Student: The target is a CHAD domain-containing protein: MQGLLTQYEAAKHPRVSLLMFVAGCRSDAAVFSCKAIREADVKHVLDRAVESALHQLTTSAETPAFEKFIRSRVLVAERALEKRLRRATSHGEAGSAALHEVRIAGKRLRYLLEFFSPVLDIGRRETIKRLKATQDELGELNDVVASEALLQEYGPQFGQREMVDAAVSYLHDQKKRRVHRAYETLRRSR

The starting design is a 63-residue minibinder: SIAETVERGARKFHRIMKAGNPSEEDEERIMMILILMRMAKDAFDAGDMEATEDAAEELKEYI

A model of the two together, with the target as the first chain:
């Protein structure tokens, strides 16, 4: 209860508090500005590195030996994803660690398909179609995981505890179903 | 730093591709460099700094 001070004391205290607040804001602004500049530099480096590598790749990757190597790496990535999906399904639990490994393996396969799509499409259309369908299932799984995380983080703010709990349970079941679908899709045409 | 690691990765990638006769080990190296740089970029764009740093750290193994 400070606001009822005498005029003299109130004038003194608010001015000192304001000056201290302004000084704090200026210091925070300087830290924020340095962080923003650093983040922009990192983003620029990342964007240039990826763009430059893709450009060089599209002008260079046309030898039969390189095509065979790329297909081998896709097979390895497929097997790694299958292993992670099997682990995520084998005990009836889709724990966050198991799903994290599935998402990492799925991203690695997705990037290979995106980077080397022109090389991979020759003579292997049904295989690529299967892998792309698997990526679609993993995308749906990622959406369910994100929805569950948001609902758990912000659910208490809705004030309807039973409805939130039921929705979380439903999304948990959807995670299990999506993991199983992705696994079956990946295995299908073998 | 993340930027320094990615720049080193990009230089390694370009050096191998420019030489034009990569060994099987060099082909695996450029493949992993591409994947990890893209993982770092996408994680950074999503604001996931832990995943960004993890990708950059793994990238060091191929430089």
């Amino acid at each position: 209860m400070q606001g009822l001070l005498t005029q003299y004391e109130a004038a003194k205290h608010p001015r000192v508090s304001l000056l201290m607040f302004v000084a704090g804001c200026r210091s925070d602004a300087a830290v924020f500005s340095c962080k923003a500049i650093r983040e922009a530099d990192v983003k620029h480096v990342l964007d240039r590195a990826v763009e430059s590598a893709l450009h060089q790749l599209t002008t260079s990757a046309e030898t039969p030996a390189f095509e065979k190597f790329i297909r081998s790496r896709v097979l390895v990535a497929e097997r790694a994803l299958e292993k992670r999906l099997r682990r995520a399904t084998s005990h009836g639990e889709a724990g966050s660690a198991a799903l994290h490994e599935v998402r990492i393996a799925g991203k690695r396969l997705r990037y290979l398909l995106e980077f080397f799509s022109p090389v991979l499409d020759i003579g292997r259309r049904e295989t690529i179609k299967r892998l792309k369908a698997t990526q679609d299932e993993l995308g749906e799984l990622n959406d369910v995981v994100a929805s569950e995380a948001l609902l758990q983080e912000y659910g208490p703010q809705f004030g309807q505890r039973e409805m939130v709990d039921a929705a979380v349970s439903y999304l948990h079941d959807q995670k299990k179903r999506r993991v199983h679908r992705a696994y079956e899709t990946l295995r299908r045409s073998r | 730093s993340i930027a320094e690691t990615v720049e080193r990765g990009a230089r390694k990638f370009h050096r191998i591709m420019k030489a034009g006769n990569p060994s099987e080990e060099d082909e695996e190296r450029i493949m992993m460099i591409l994947i990890l740089m893209r993982m770092a970029k996408d994680a950074f764009d999503a604001g996931d700094m832990e995943a960004t740093e993890d990708a950059a750290e793994e990238l060091k193994e191929y430089i």

How does it sit?

Tutor: Its first helix lies along target Val45, Ala49 and Gln56. Its second runs from target Phe66 and Phe69, past Phe115 and Phe116, to the charged Lys43 and Asp47. All structures and outcomes here are computed predictions, untested by experiment.

Student: The first trial changes binder methionine 39, which rests on target Tyr111, to serine. Does that compromise binding?

Tutor: No, it is predicted to match the start, which remains the working design. Ser39 still touches target Tyr111 and hydrogen-bonds to Lys107, so methionine's bulk seems dispensable.

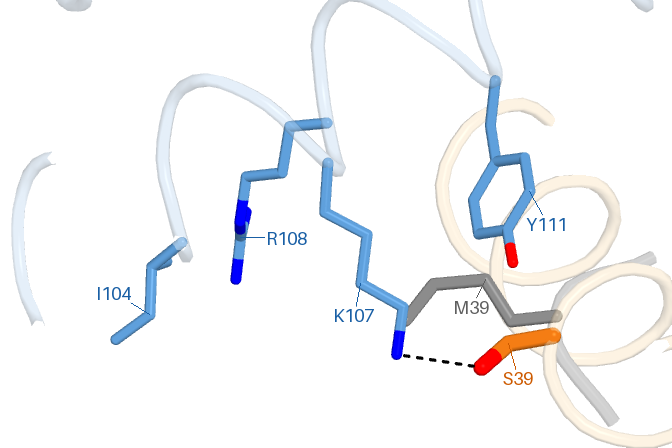
Methionine 39 to serine, with the old side chain gray, the new one orange, and target residues including Lys107 and Tyr111 blue. Each close-up shows one of several predicted models, with close polar atoms joined by dashes; the text follows the consensus of the predictions, so the two can differ.

Student: Binder Val6 touches target Val45 and Leu46, and binder Glu27 touches target Phe66 and Phe69. Would valine 6 to arginine with glutamate 27 to aspartate improve our hit?

Tutor: No, it is a large predicted setback, with no reliable placement of the binder. Arginine may suit its hydrophobic neighbours poorly, or aspartate may be too short, but their effects can't be separated.

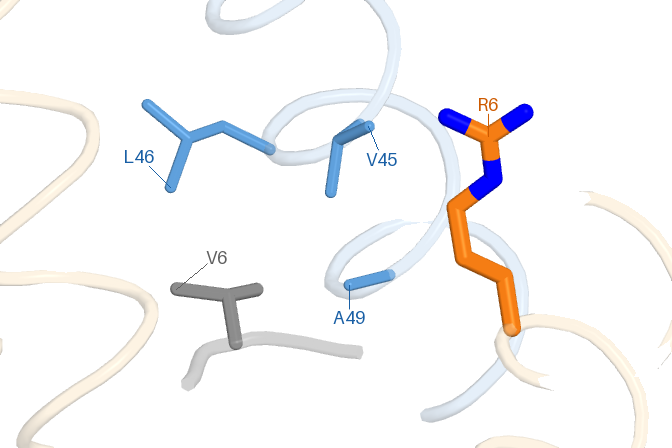
Valine 6 to arginine, overlaid on the earlier pose beside target Val45, Leu46 and Ala49.

Student: Binder Glu24 grazes target Phe69, and binder Met37 meets target Ala49. Could glutamate 24 to phenylalanine with methionine 37 to tyrosine cost some grip?

Tutor: Yes, the predicted grip loosens greatly, and the pose becomes uncertain. Perhaps a rigid ring lacks room near target Ala49, though either substitution could be responsible.

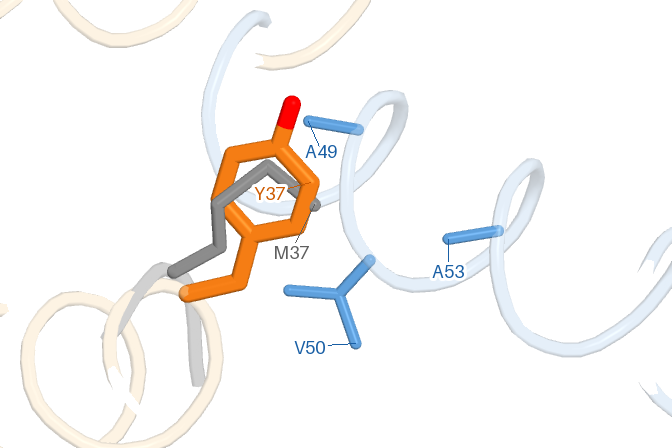
Methionine 37 to tyrosine, overlaid on the earlier pose beside target Ala49, Val50 and Ala53.

Student: Binder Asp45 forms a salt bridge with target Lys43 but sits near the like-charged Asp47. Does aspartate 45 to glutamine compromise binding?

Tutor: No, predicted binding is comparable. Gln45 hydrogen-bonds to target Asp47, and losing both an attraction and a repulsion may even out. Ties aren't carried forward, so aspartate stays.

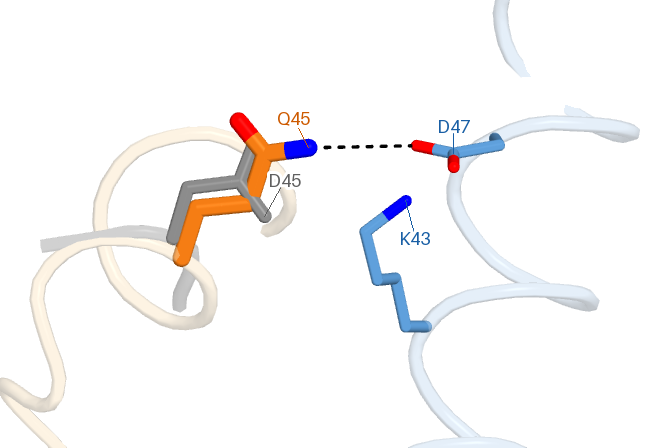
Aspartate 45 to glutamine, with target Lys43 and Asp47.

Student: Binder Ile30 leans on target Phe66. Would isoleucine 30 to tryptophan improve on the working design?

Tutor: No, it is modelled as a lateral change. Trp30 additionally reaches target Leu57, Phe69, Ile70 and Phe116, while binder Met17 loses its contact with that leucine. Touching more residues need not help.

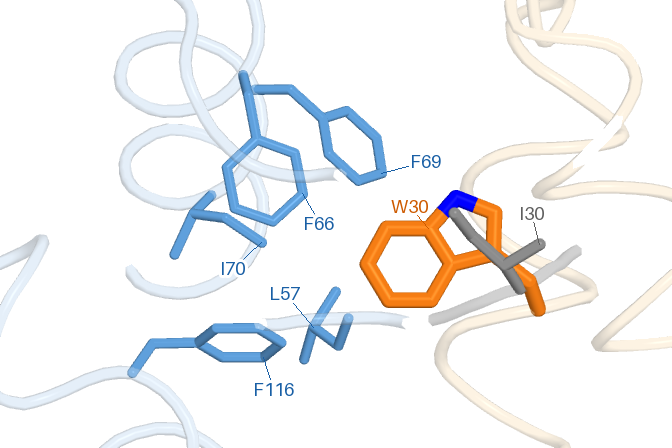
Isoleucine 30 to tryptophan, among target Leu57, Phe66, Phe69, Ile70 and Phe116.

Student: Binder Val6 sits against target Val45 and Leu46, and binder His14 hydrogen-bonds to target Ser52 and Gln56. Could valine 6 to isoleucine with histidine 14 to leucine weaken the grip?

Tutor: No, the expected grip stays as before. Ile6 keeps valine's partners, and Leu14 rests on target Gln56 without the hydrogen bonds, suggesting they aren't essential.

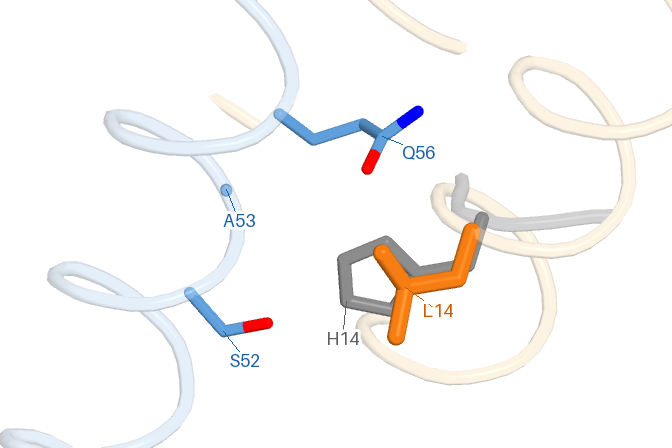
Histidine 14 to leucine, with target Ser52, Ala53 and Gln56.

Student: Does glutamate 24 to alanine, where the binder only brushes target Phe69, compromise binding?

Tutor: No, it matches the working design in the predictions. Ala24 has no lasting target contact, and there was probably little to lose.

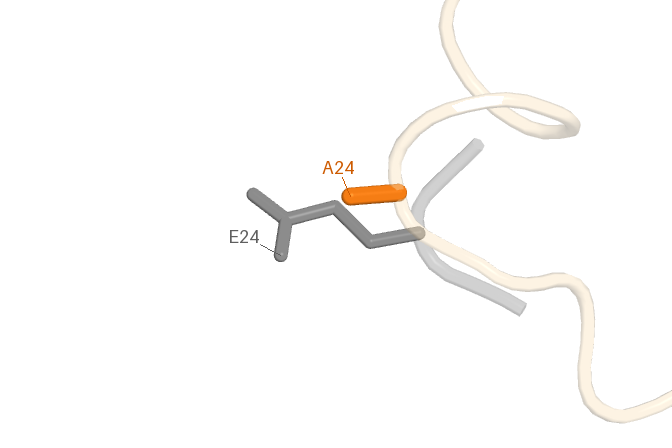
Glutamate 24 to alanine, with no target residue near enough to draw.

Student: Binder Glu28 lies against target Phe69. Would switching to the glutamate 28 to leucine variant improve our hit?

Tutor: No, the prediction is a sideways move. Leu28 only skims target Phe69 and Arg73, so its hydrophobic surface probably goes largely unused.

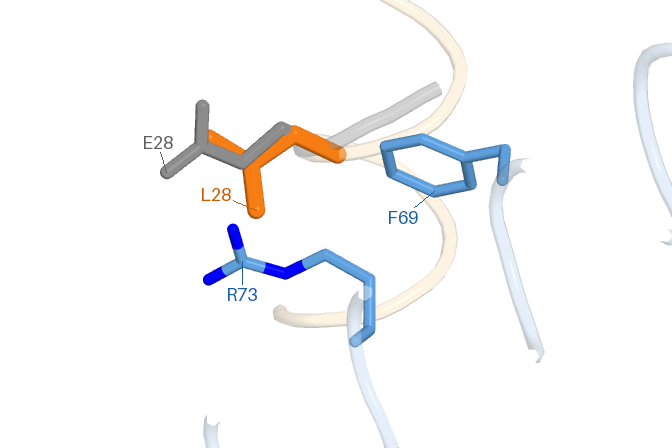
Glutamate 28 to leucine, with target Phe69 and Arg73.

Student: Binder Arg38 contacts target Tyr111 and Phe115 and forms a salt bridge with Glu114, while binder Met39 touches the same tyrosine. Could arginine 38 to glutamine with methionine 39 to phenylalanine cost some grip?

Tutor: Yes, the modelled grip loosens. Gln38 keeps only target Phe115, Phe39 meets target Lys107 and Tyr111, and binder His14 loses some hydrogen bonding. Removing arginine's contacts may be the cause, but the new ring could also contribute.

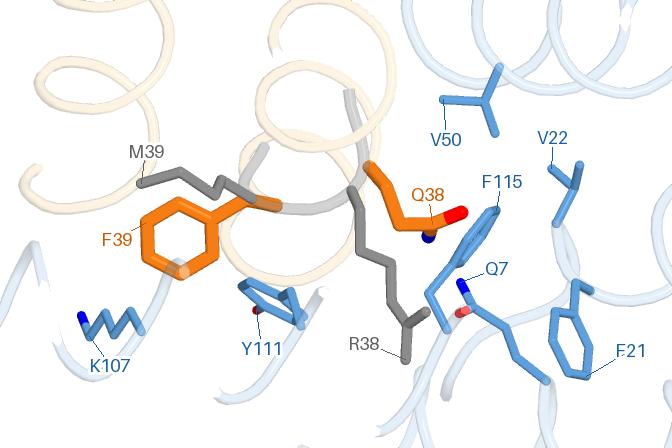
Arginine 38 to glutamine and methionine 39 to phenylalanine, with target residues including Lys107, Tyr111 and Phe115.

Student: Binder Ala10 touches target Ala49. Binder Lys41 lies across target Leu46 and Val50 and pairs with Asp47. Does alanine 10 to arginine with lysine 41 to glutamate compromise binding?

Tutor: No, computed binding is about equal. Arg10 contacts target Arg48, Ala49 and Ser52, and Glu41 keeps lysine's packing. Both now sit near like charges, so packing may matter more here than charge.

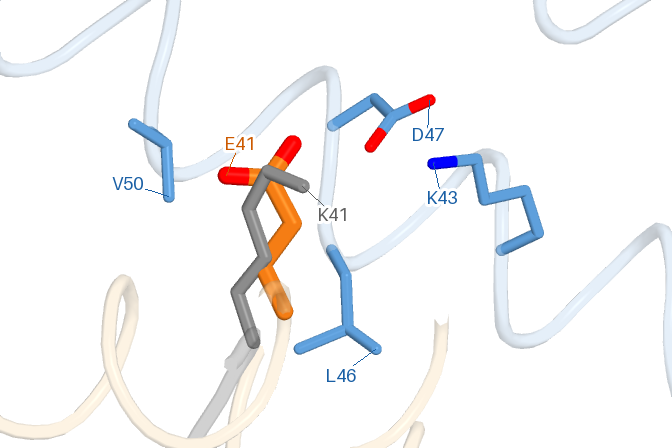
Lysine 41 to glutamate, with target Lys43, Leu46, Asp47 and Val50.

Student: Would glutamate 27 to tyrosine, where the binder meets target Phe66 and Phe69, improve our hit?

Tutor: Yes, it is a predicted improvement and becomes the working design. Tyr27 keeps both phenylalanines and adds target Ala65, while the binder's loop residues Asn21 and Pro22 engage target Glu62. An aromatic ring plausibly suits this nonpolar patch better than a carboxylate, which is costly to shield from water.

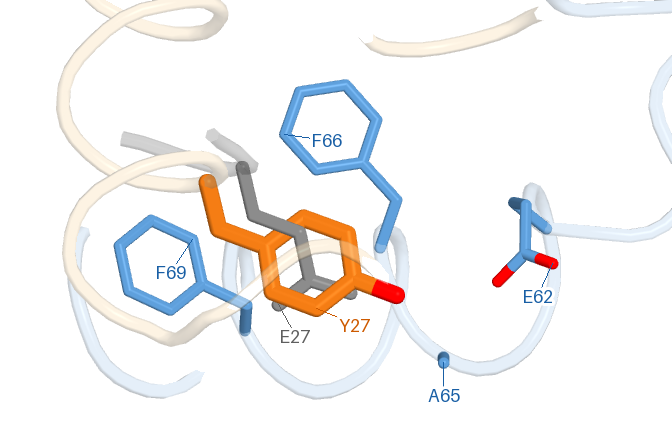
Glutamate 27 to tyrosine, with target Glu62, Ala65, Phe66 and Phe69.

Student: Binder Leu34 now touches target Leu57, Phe66, Phe115 and Phe116. Could leucine 34 to threonine loosen the grip?

Tutor: No, the predicted grip is much the same. Thr34 loses target Phe66 but retains the other partners, which may be enough. Leucine stays.

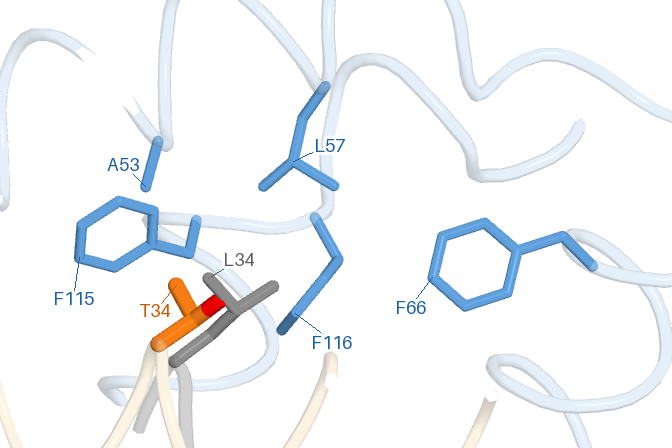
Leucine 34 to threonine, with target Ala53, Leu57, Phe66, Phe115 and Phe116.

Student: Binder Ala3 rests on target Val45. Does alanine 3 to methionine compromise binding?

Tutor: No, it is predicted to match the working design. Met3 also reaches target Asp41 and Val42, but contacts at the interface's edge may be too exposed to add much.

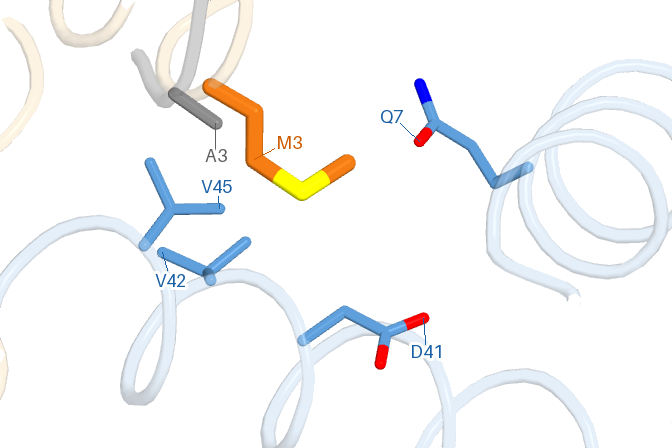
Alanine 3 to methionine, with target residues including Asp41, Val42 and Val45.

Student: Binder Leu34 faces the target's cluster around Leu57 and Phe116, and binder Met39 touches target Tyr111. Would leucine 34 to tyrosine with methionine 39 to leucine improve on the working design?

Tutor: Yes, predicted binding improves, and both substitutions are carried forward. Tyr34 gives up target Phe66 but adds Val50, Ala53 and Leu54, while Leu39 touches target Tyr111 and Phe115. Fuller hydrophobic packing is a likely reason, though neither substitution can be credited alone.

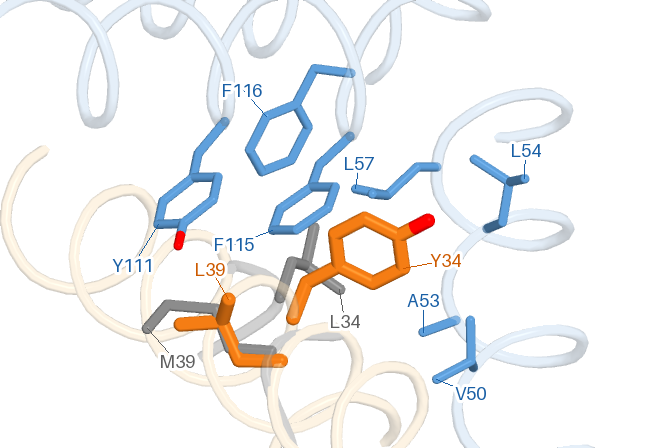
Leucine 34 to tyrosine and methionine 39 to leucine, with target residues including Val50, Leu54, Tyr111 and Phe115.

Student: Binder His14 hydrogen-bonds to target Gln56, and binder Tyr34 occupies that hydrophobic patch. Could histidine 14 to phenylalanine with tyrosine 34 to phenylalanine cost some grip?

Tutor: No, the modelled grip holds level, so neither is kept. Phe14 hardly reaches target Gln56, while Phe34 retains all of tyrosine's partners, suggesting that the ring matters more than the hydroxyl.

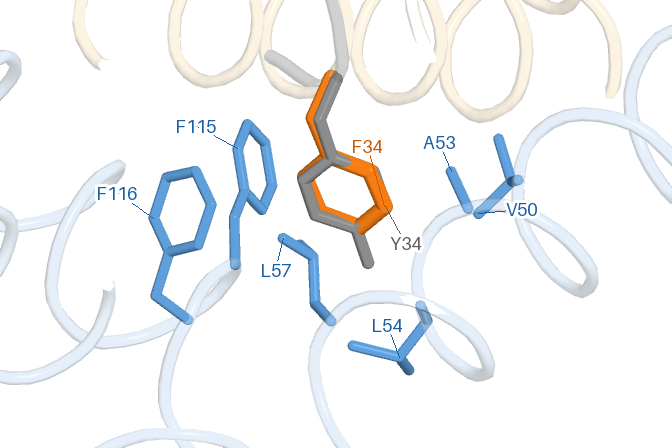
Tyrosine 34 to phenylalanine, with target Val50, Ala53, Leu54, Leu57, Phe115 and Phe116.

Student: Which design is best overall?

Tutor: The one with glutamate 27 to tyrosine, leucine 34 to tyrosine and methionine 39 to leucine. It is predicted to be far better than the start, with a confidently modelled interface.

Its sequence is: SIAETVERGARKFHRIMKAGNPSEEDYERIMMIYILMRLAKDAFDAGDMEATEDAAEELKEYI

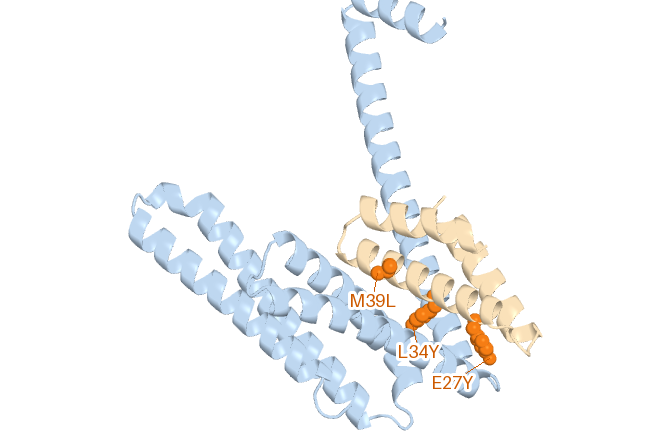
The final complex, with the target pale blue, the binder pale orange and the substituted side chains as orange spheres.

Student: What does this target want from a binder?

Tutor: The predictions favor hydrophobic packing along the binder's second helix. That means tyrosine at position 27 against target Phe66 and Phe69, and an aromatic ring at 34 against target Leu54, Leu57 and Phe116, together with leucine at 39 beside target Tyr111 and Phe115. Binder Met31 and Phe44 also pack broadly, though no trial tests them.

Binder positions 3, 14, 28, 30, 41 and 45 tolerate the substitutions tried, without predicted gain. The predictions argue against arginine at 6 with aspartate at 27, phenylalanine at 24 with tyrosine at 37, and glutamine at 38 with phenylalanine at 39. Since these come in pairs, the cautious choice is to keep binder position 6 hydrophobic, methionine at 37 and arginine at 38.